Student: How does a nanobody grip a site that is part greasy and part charged? Our target, a DUF2187 domain-containing protein, presents strands with exposed hydrophobic side chains, bordered by lysines, arginines and a glutamate. Covering the nonpolar patch means accommodating those charges too.

The target sequence is: MKIKVGQKIKVNVVELKEKKEKFGVIEGIYEHHILINFGAYKSSINKAEIIAGEKFFVRKNREWIKVDKENL

The starting nanobody is: EVQLVESGGGLVQPGRSLTLSCAASGFTVSEEKMGWYRQAPGKQRELVAAIFGEIINYADSVKGRFTISRDNAKNSIYLQMNSLRPEDTALYYCAADLDGDDFDYWGQGTQVTVSS

Predicted starting complex, target first:
């Protein structure tokens, strides 16, 4: 169950003290980071940050699946 | 049960405007990739516009004339069609990509006819 380029990703963030969901598409998967397109901007996020948090989810089979070490 | 219901089609003169609506049930539109497709007689179905989060895409033939939007409170998407041309005549479909691979849920379609 490896993540792949083109996969939809959801990221839970806090902006201005409010919890928000941001939706994007994985555009690149590299040894230590991934590139996500959020529309208005793209972000390069370290895999260590993804593994450490509970805020990254990929879309599969109508479910949002938490991204962990096993699928990076 | 997933349902997509389009409305707002009709017969209009060239240069006029129409707004299409798509009411969704069985899922939350703000969490999914949604789109508008059209199919003219004898042609392949083509993507008109898509929206996912803040990502919006348009076919080249409609850029600057059509606008896709989303109303999360009404669980709906819209297509504002301005400066309509005879070549925009088609059956317009609302579509959703719920499984993550491709658009796999479709409405019945609403007819748009642009003629003098």
């Amino acid at each position: 169950m490896k993540i792949k380029v083109g996969q939809k990703i959801k990221v839970n963030v806090v902006e201005l003290k409010e919890k928000k969901e941001k939706f994007g598409v994985i555009e690149g998967i590299y040894e230590h980071h991934i590139l996500i397109n959020f529309g208005a901007y793209k972000s390069s996020i370290n895999k260590a940050e993804i593994i450490a948090g509970e805020k990254f989810f990929v879309r599969k089979n109508r479910e949002w699946i938490k991204v962990d070490k096993e699928n990076l | 049960e997933v349902q997509l219901v389009e409305s707002g089609g009709g017969l209009v003169q060239p240069g006029r405007s129409l707004t299409l609506s798509c009411a969704a049930s069985g899922f939350t539109v703000s969490e999914e990739k949604m789109g508008w497709y059209r199919q003219a007689p004898g042609k392949q179905r083509e993507l008109v516009a898509a929206i996912f989060g803040e990502i919006i895409n348009y076919a080249d033939s409609v850029k600057g004339r059509f606008t896709i939007s989303r109303d999360n409170a009404k669980n709906s998407i819209y297509l504002q069609m301005n400066s309509l041309r005879p070549e925009d005549t088609a059956l317009y479909y609302c579509a959703a990509d719920l499984d993550g691979d491709d658009f796999d849920y479709w409405g019945q379609g609403t007819q748009v006819t642009v003629s003098s």

Tutor: All the structures and outcomes we discuss are computational predictions, untested by experiment. Numbering runs sequentially along each chain and follows no antibody scheme. At the start, the binder's CDR2 covers target F23, G24 and V25, while CDR1 and CDR3 reach target K8 and R59. Each variant is built on and compared with the best design so far, which we call the reference.

Student: In CDR3, L98 rests against target R62 and makes a backbone hydrogen bond to target R59. What does L98F do?

Tutor: Predicted affinity holds steady, so leucine stays. Phenylalanine keeps both contacts and adds a backbone hydrogen bond to target K8, while binder D99 rearranges its bonds to the target's loop. The ring seems to fit without offering a net advantage.

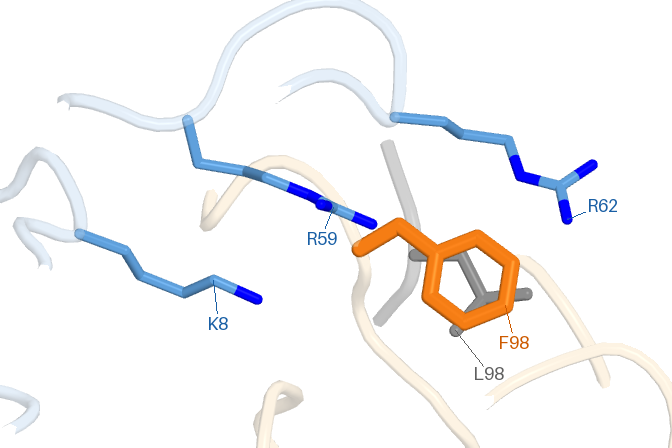
L98F is shown near target K8, R59 and R62, with the old side chain gray, the new one orange and target residues blue. Throughout, dashed lines are the polar contacts of just the one model drawn; some don't hold up in repeat predictions, and the text doesn't count them.

Student: F52 in CDR2 lies against target K8, F23, G24 and V25. What about F52Y?

Tutor: Predicted affinity falls, and the binder has no reliable placement. Tyrosine adds only a hydroxyl, but burying that polar group without a partner may be costly here.

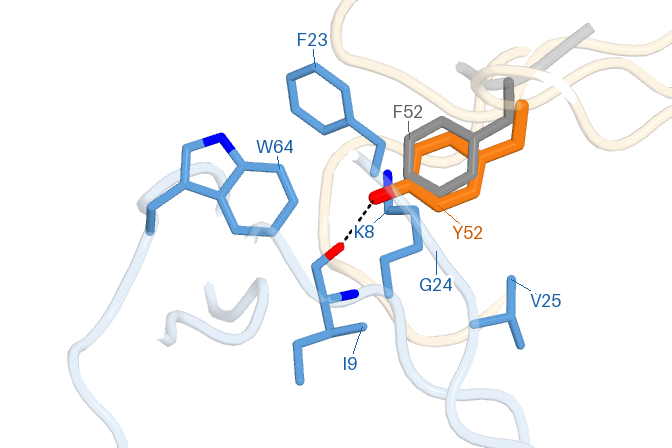
F52Y is shown with target K8, F23, G24 and V25.

Student: In CDR1, S30 grazes target F23, and E32 forms salt bridges with target K8 and R59. In CDR3, D99 bonds backbone to backbone with target N61 and touches target R62. How does S30F+E32Y+D99Q fare?

Tutor: It brings a fall in predicted affinity, with the pose left uncertain. Removing two acids beside a basic surface is a plausible cause, though the three mutations cannot be judged separately.

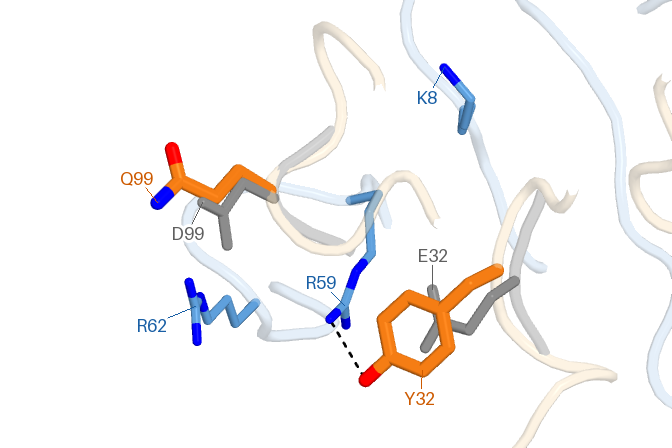
D99Q and E32Y appear beside target K8, R59 and R62.

Student: Take S30R+K33Q+D101N. Besides S30 brushing target F23, K33 in CDR1 only skims target K8, and D101 in CDR3 has no lasting contact.

Tutor: Predicted affinity rises, and this becomes the reference. Binder R30 forms a salt bridge with target E21, and binder Q33 lies against target K8 and hydrogen-bonds to it. That lysine loses its salt bridge to binder E32 and its bond to the backbone of binder D97. Pairing opposite charges and removing a lysine near another lysine probably outweigh those losses, but no single mutation can take the credit.

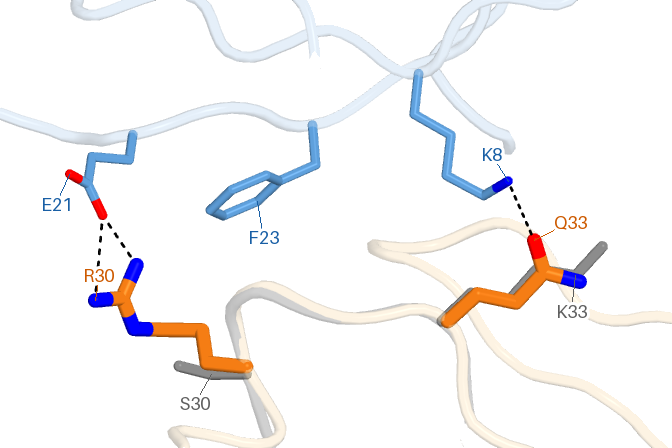
S30R and K33Q are drawn with target K8, E21 and F23.

Student: I55 in CDR2 now touches target V25, F38 and G39. What happens with the smaller side chain of I55V?

Tutor: There is little change in predicted affinity, and the reference keeps isoleucine. Valine holds those contacts and also meets target N37, so the extra carbon appears dispensable.

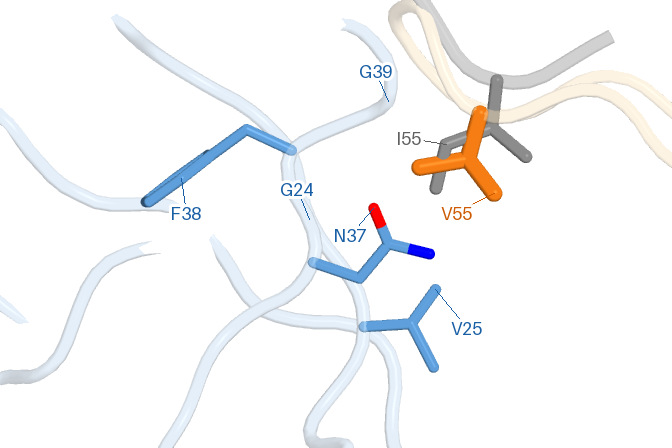
I55V is shown among target V25, N37, F38 and G39.

Student: Binder R30 pairs with target E21, binder E32 with target R59, and binder Q33 with target K8. What does R30Y+E32W+Q33L do to CDR1's grip?

Tutor: Predicted affinity falls sharply, and no trustworthy pose emerges. These side chains cannot reproduce the salt bridges or the glutamine's hydrogen bond, which suggests that the site's charged border needs polar partners.

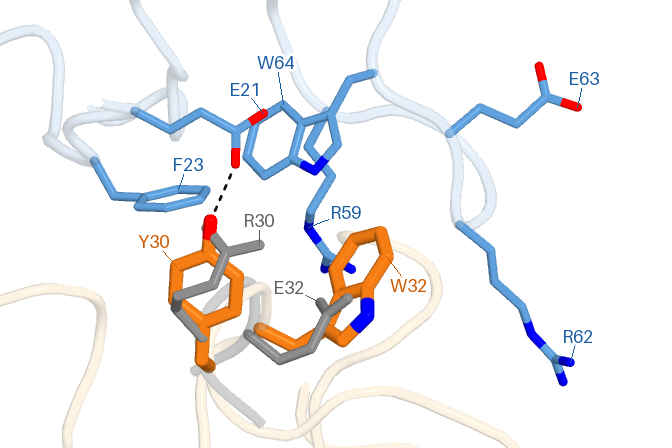
E32W and R30Y appear with target E21, F23, R59 and W64.

Student: Q33D+E54D+L98V spans the three CDRs. Q33 bonds to target K8, E54 lightly brushes target F38, G39 and A40, and L98 makes backbone bonds to target R59 and R62 while leaning on the latter. What is the result?

Tutor: A large fall in predicted affinity, with no dependable geometry to explain it. Aspartate might seem a natural partner for target K8, but all three side chains get shorter, so lost reach is one possibility.

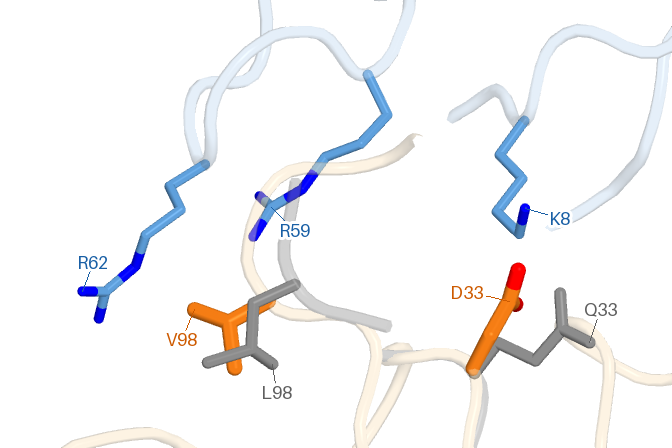
Q33D and L98V are shown near target K8, R59 and R62, with the variant laid onto the earlier design's pose.

Student: What about D99E, where the aspartate's backbone bonds to that of target N61?

Tutor: Predicted affinity is about the same, and the mutation is not kept. Glutamate lies against target R62 in place of that bond. With the charge preserved, this looks like an even trade.

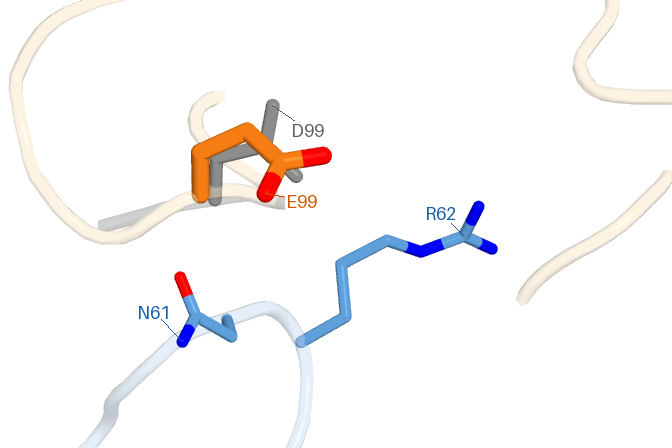
D99E is drawn beside target N61 and R62.

Student: Back at F52, over target K8 and F23 through V25, how does F52N do?

Tutor: Predicted affinity falls steeply, and the binder's position becomes unclear. A small polar amide probably cannot replace the broad nonpolar face of the ring.

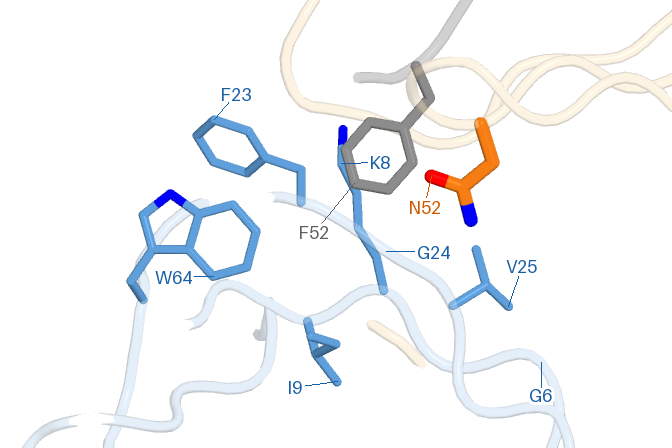
F52N is shown with target K8, I9, F23, G24 and V25.

Student: N57 in CDR2 makes no consistent contact with the target. Does N57D matter?

Tutor: It leaves predicted affinity essentially level, so the reference stands. Aspartate finds no steady partner either, and its charge is presumably too remote to count.

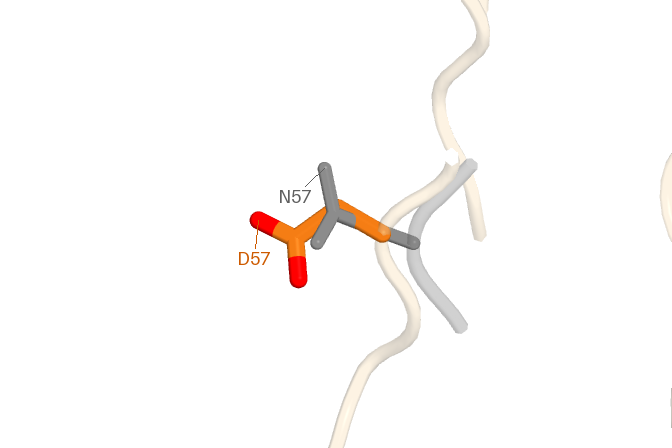
N57D is shown with no target residue close enough to draw.

Student: And F52T, replacing the ring that covers target K8, F23, G24 and V25 with a branched side chain?

Tutor: Here predicted affinity falls a long way, without a convincing pose. Threonine has a methyl group, but it is likely too short and polar to cover this patch.

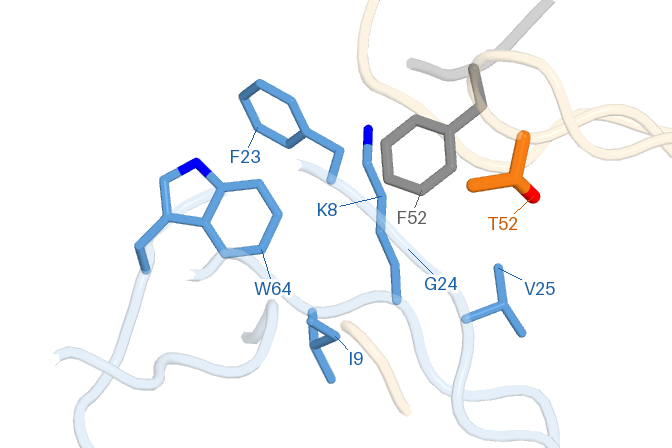
F52T appears near target K8, F23, G24, V25 and W64.

Student: E54 skims the target loop around G39, I55 sits on target V25, F38 and G39, and L98 engages target R59 and R62. What comes of E54W+I55W+L98W?

Tutor: Predicted affinity falls heavily, and the complex cannot be modelled with confidence. Three tryptophans may crowd the loops, though any one of them could be responsible.

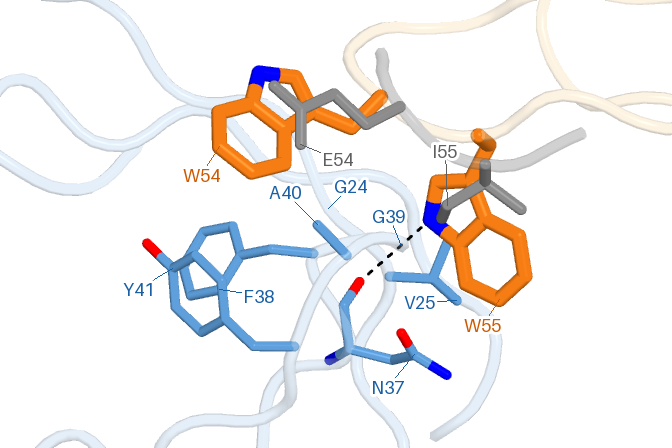
I55W and E54W are drawn with target V25, N37, F38, G39 and A40.

Student: How about F52N+I55H+L98W? That changes the ring on target F23, the isoleucine on target V25 and the leucine on target R62.

Tutor: The fall in predicted affinity is again large, and the pose is unresolved. F52N does comparable damage alone, so we learn little about the other two mutations.

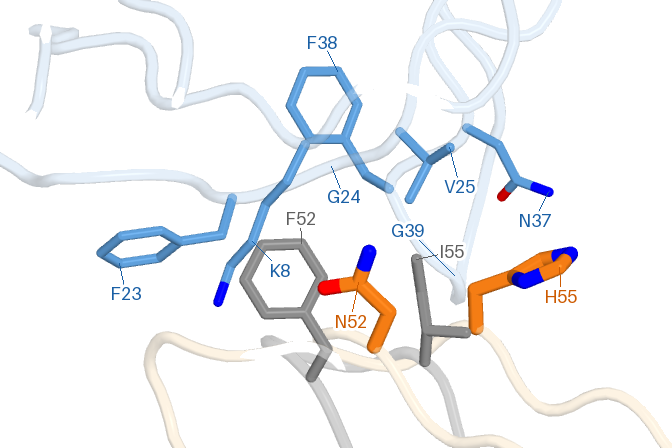
F52N and I55H are shown with target K8, F23, V25 and F38.

Student: E31 in CDR1 touches target F23 and hydrogen-bonds to target W64, with target E21 close by. What does E31Y do?

Tutor: Predicted affinity rises, making this the new reference. Tyrosine nestles against target F23, R59 and W64. It probably helps both by removing repulsion between glutamates and by offering a ring to aromatic neighbours. Binder R30 also gains contact with target F23, and binder I55 with target N37, although the backbone bonds from binder L98 to target R59 and binder D99 to target N61 disappear.

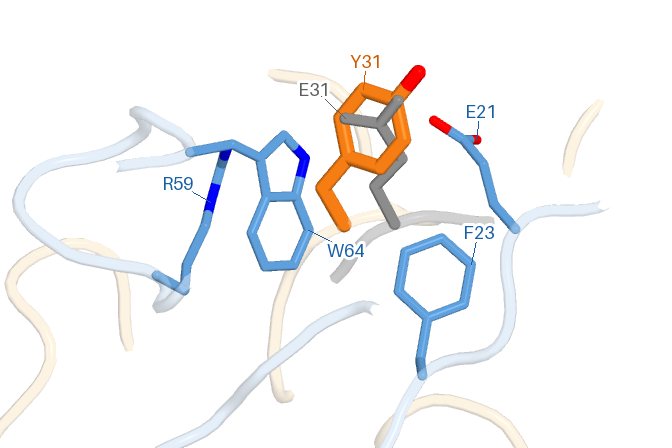
E31Y is shown among target E21, F23, R59 and W64.

Student: That leaves D99 only just touching target N61. What happens with D99I?

Tutor: We get a rise in predicted affinity, and the mutation joins the reference. Binder I99 forms a backbone-to-backbone hydrogen bond with target N61. Since the side chain takes no part in that bond, the benefit may be indirect, with branched isoleucine favoring a suitable CDR3 shape.

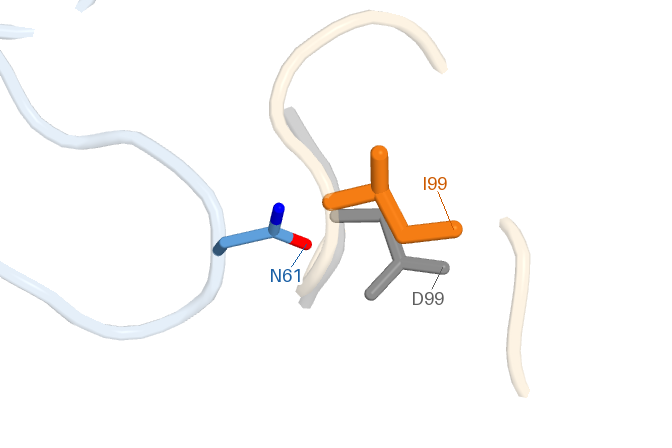
D99I is drawn next to target N61.

Student: F27 in CDR1 grazes target R62, and G53 in CDR2 grazes target F23. L98 now bonds to the backbones of target N61 and R62 and rests on the arginine. How does F27D+G53V+L98Y compare?

Tutor: Predicted affinity falls. Binder D27 gains a salt bridge to target R62, whose backbone-mediated bond with binder G26 gives way to one with binder T28, and binder V53 presses on target F23. However, binder Y98 touches target R62 without the backbone bonds, and binder R30 loses target E21 and F23. The new contacts apparently fail to repay those they displace.

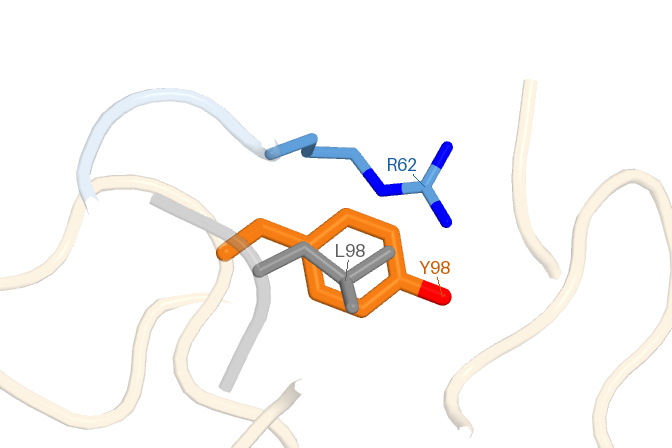
L98Y is shown beside target R62.

Student: What about I55W alone? The isoleucine currently contacts target G24, V25, N37 and F38.

Tutor: With this mutation predicted affinity falls. Tryptophan retains only target V25 and N37, and binder F52 loses its contact with that valine. The bulky ring seems to disturb how CDR2 sits, whereas the smaller valine is tolerated.

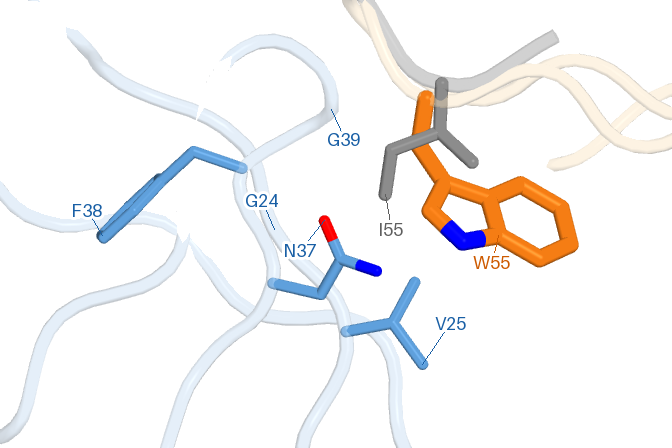
I55W appears with target G24, V25, N37, F38 and G39.

Student: F52L keeps a hydrophobic residue where phenylalanine meets target K8, F23, G24 and V25. How does it fare?

Tutor: Predicted affinity falls sharply, and no credible pose remains. Hydrophobicity alone appears insufficient. Taken with tyrosine, asparagine and threonine, leucine suggests that this spot needs a flat, wholly nonpolar ring.

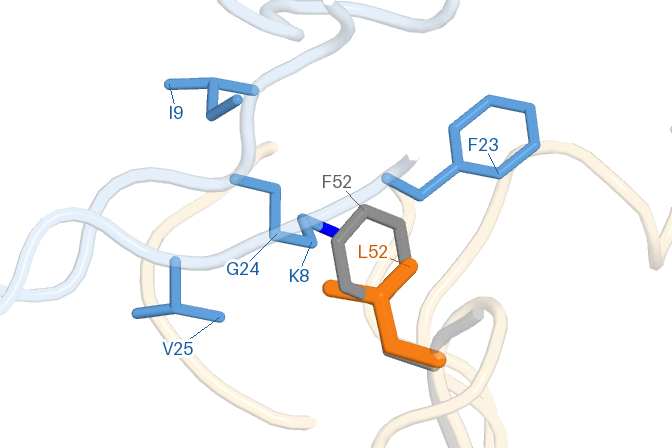
F52L is drawn with target K8, I9, F23, G24 and V25.

Student: Which design comes out best overall?

Tutor: The one carrying S30R+E31Y+K33Q+D99I+D101N. Its predicted affinity is far above the starting nanobody's, although confidence in its modelled interface is only moderate.

Its sequence is: EVQLVESGGGLVQPGRSLTLSCAASGFTVRYEQMGWYRQAPGKQRELVAAIFGEIINYADSVKGRFTISRDNAKNSIYLQMNSLRPEDTALYYCAADLIGNDFDYWGQGTQVTVSS

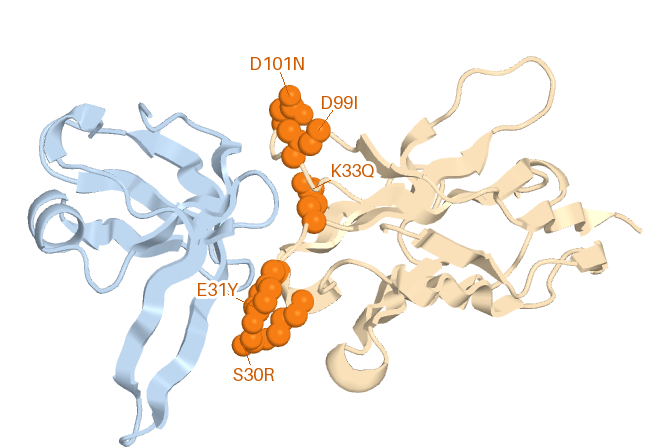
The whole final complex is shown with the target pale blue, the binder pale orange and the side chains that differ from the start as orange spheres.

Student: So what does this target want from a binder?

Tutor: The predictions favor a closely fitted nonpolar centre. That means phenylalanine at binder position 52 over target F23 through V25, a compact branched residue such as isoleucine or valine at binder position 55, and tyrosine at binder position 31 against target F23, R59 and W64.

Around it, they favor complementary polar partners: binder R30 for target E21, binder E32 for target R59, and binder Q33 and D97 for target K8. That advice rests on modelled contacts and combined mutations, so the individual contributions are less certain. In CDR3, binder L98 and I99 pair with the target's backbone around N61 and R62, where loop shape probably matters more than side-chain charge.

The predictions argue against replacing binder F52, putting tryptophan at binder position 55, placing like charges opposite target E21 or K8, and exchanging the polar partners wholesale for hydrophobic ones.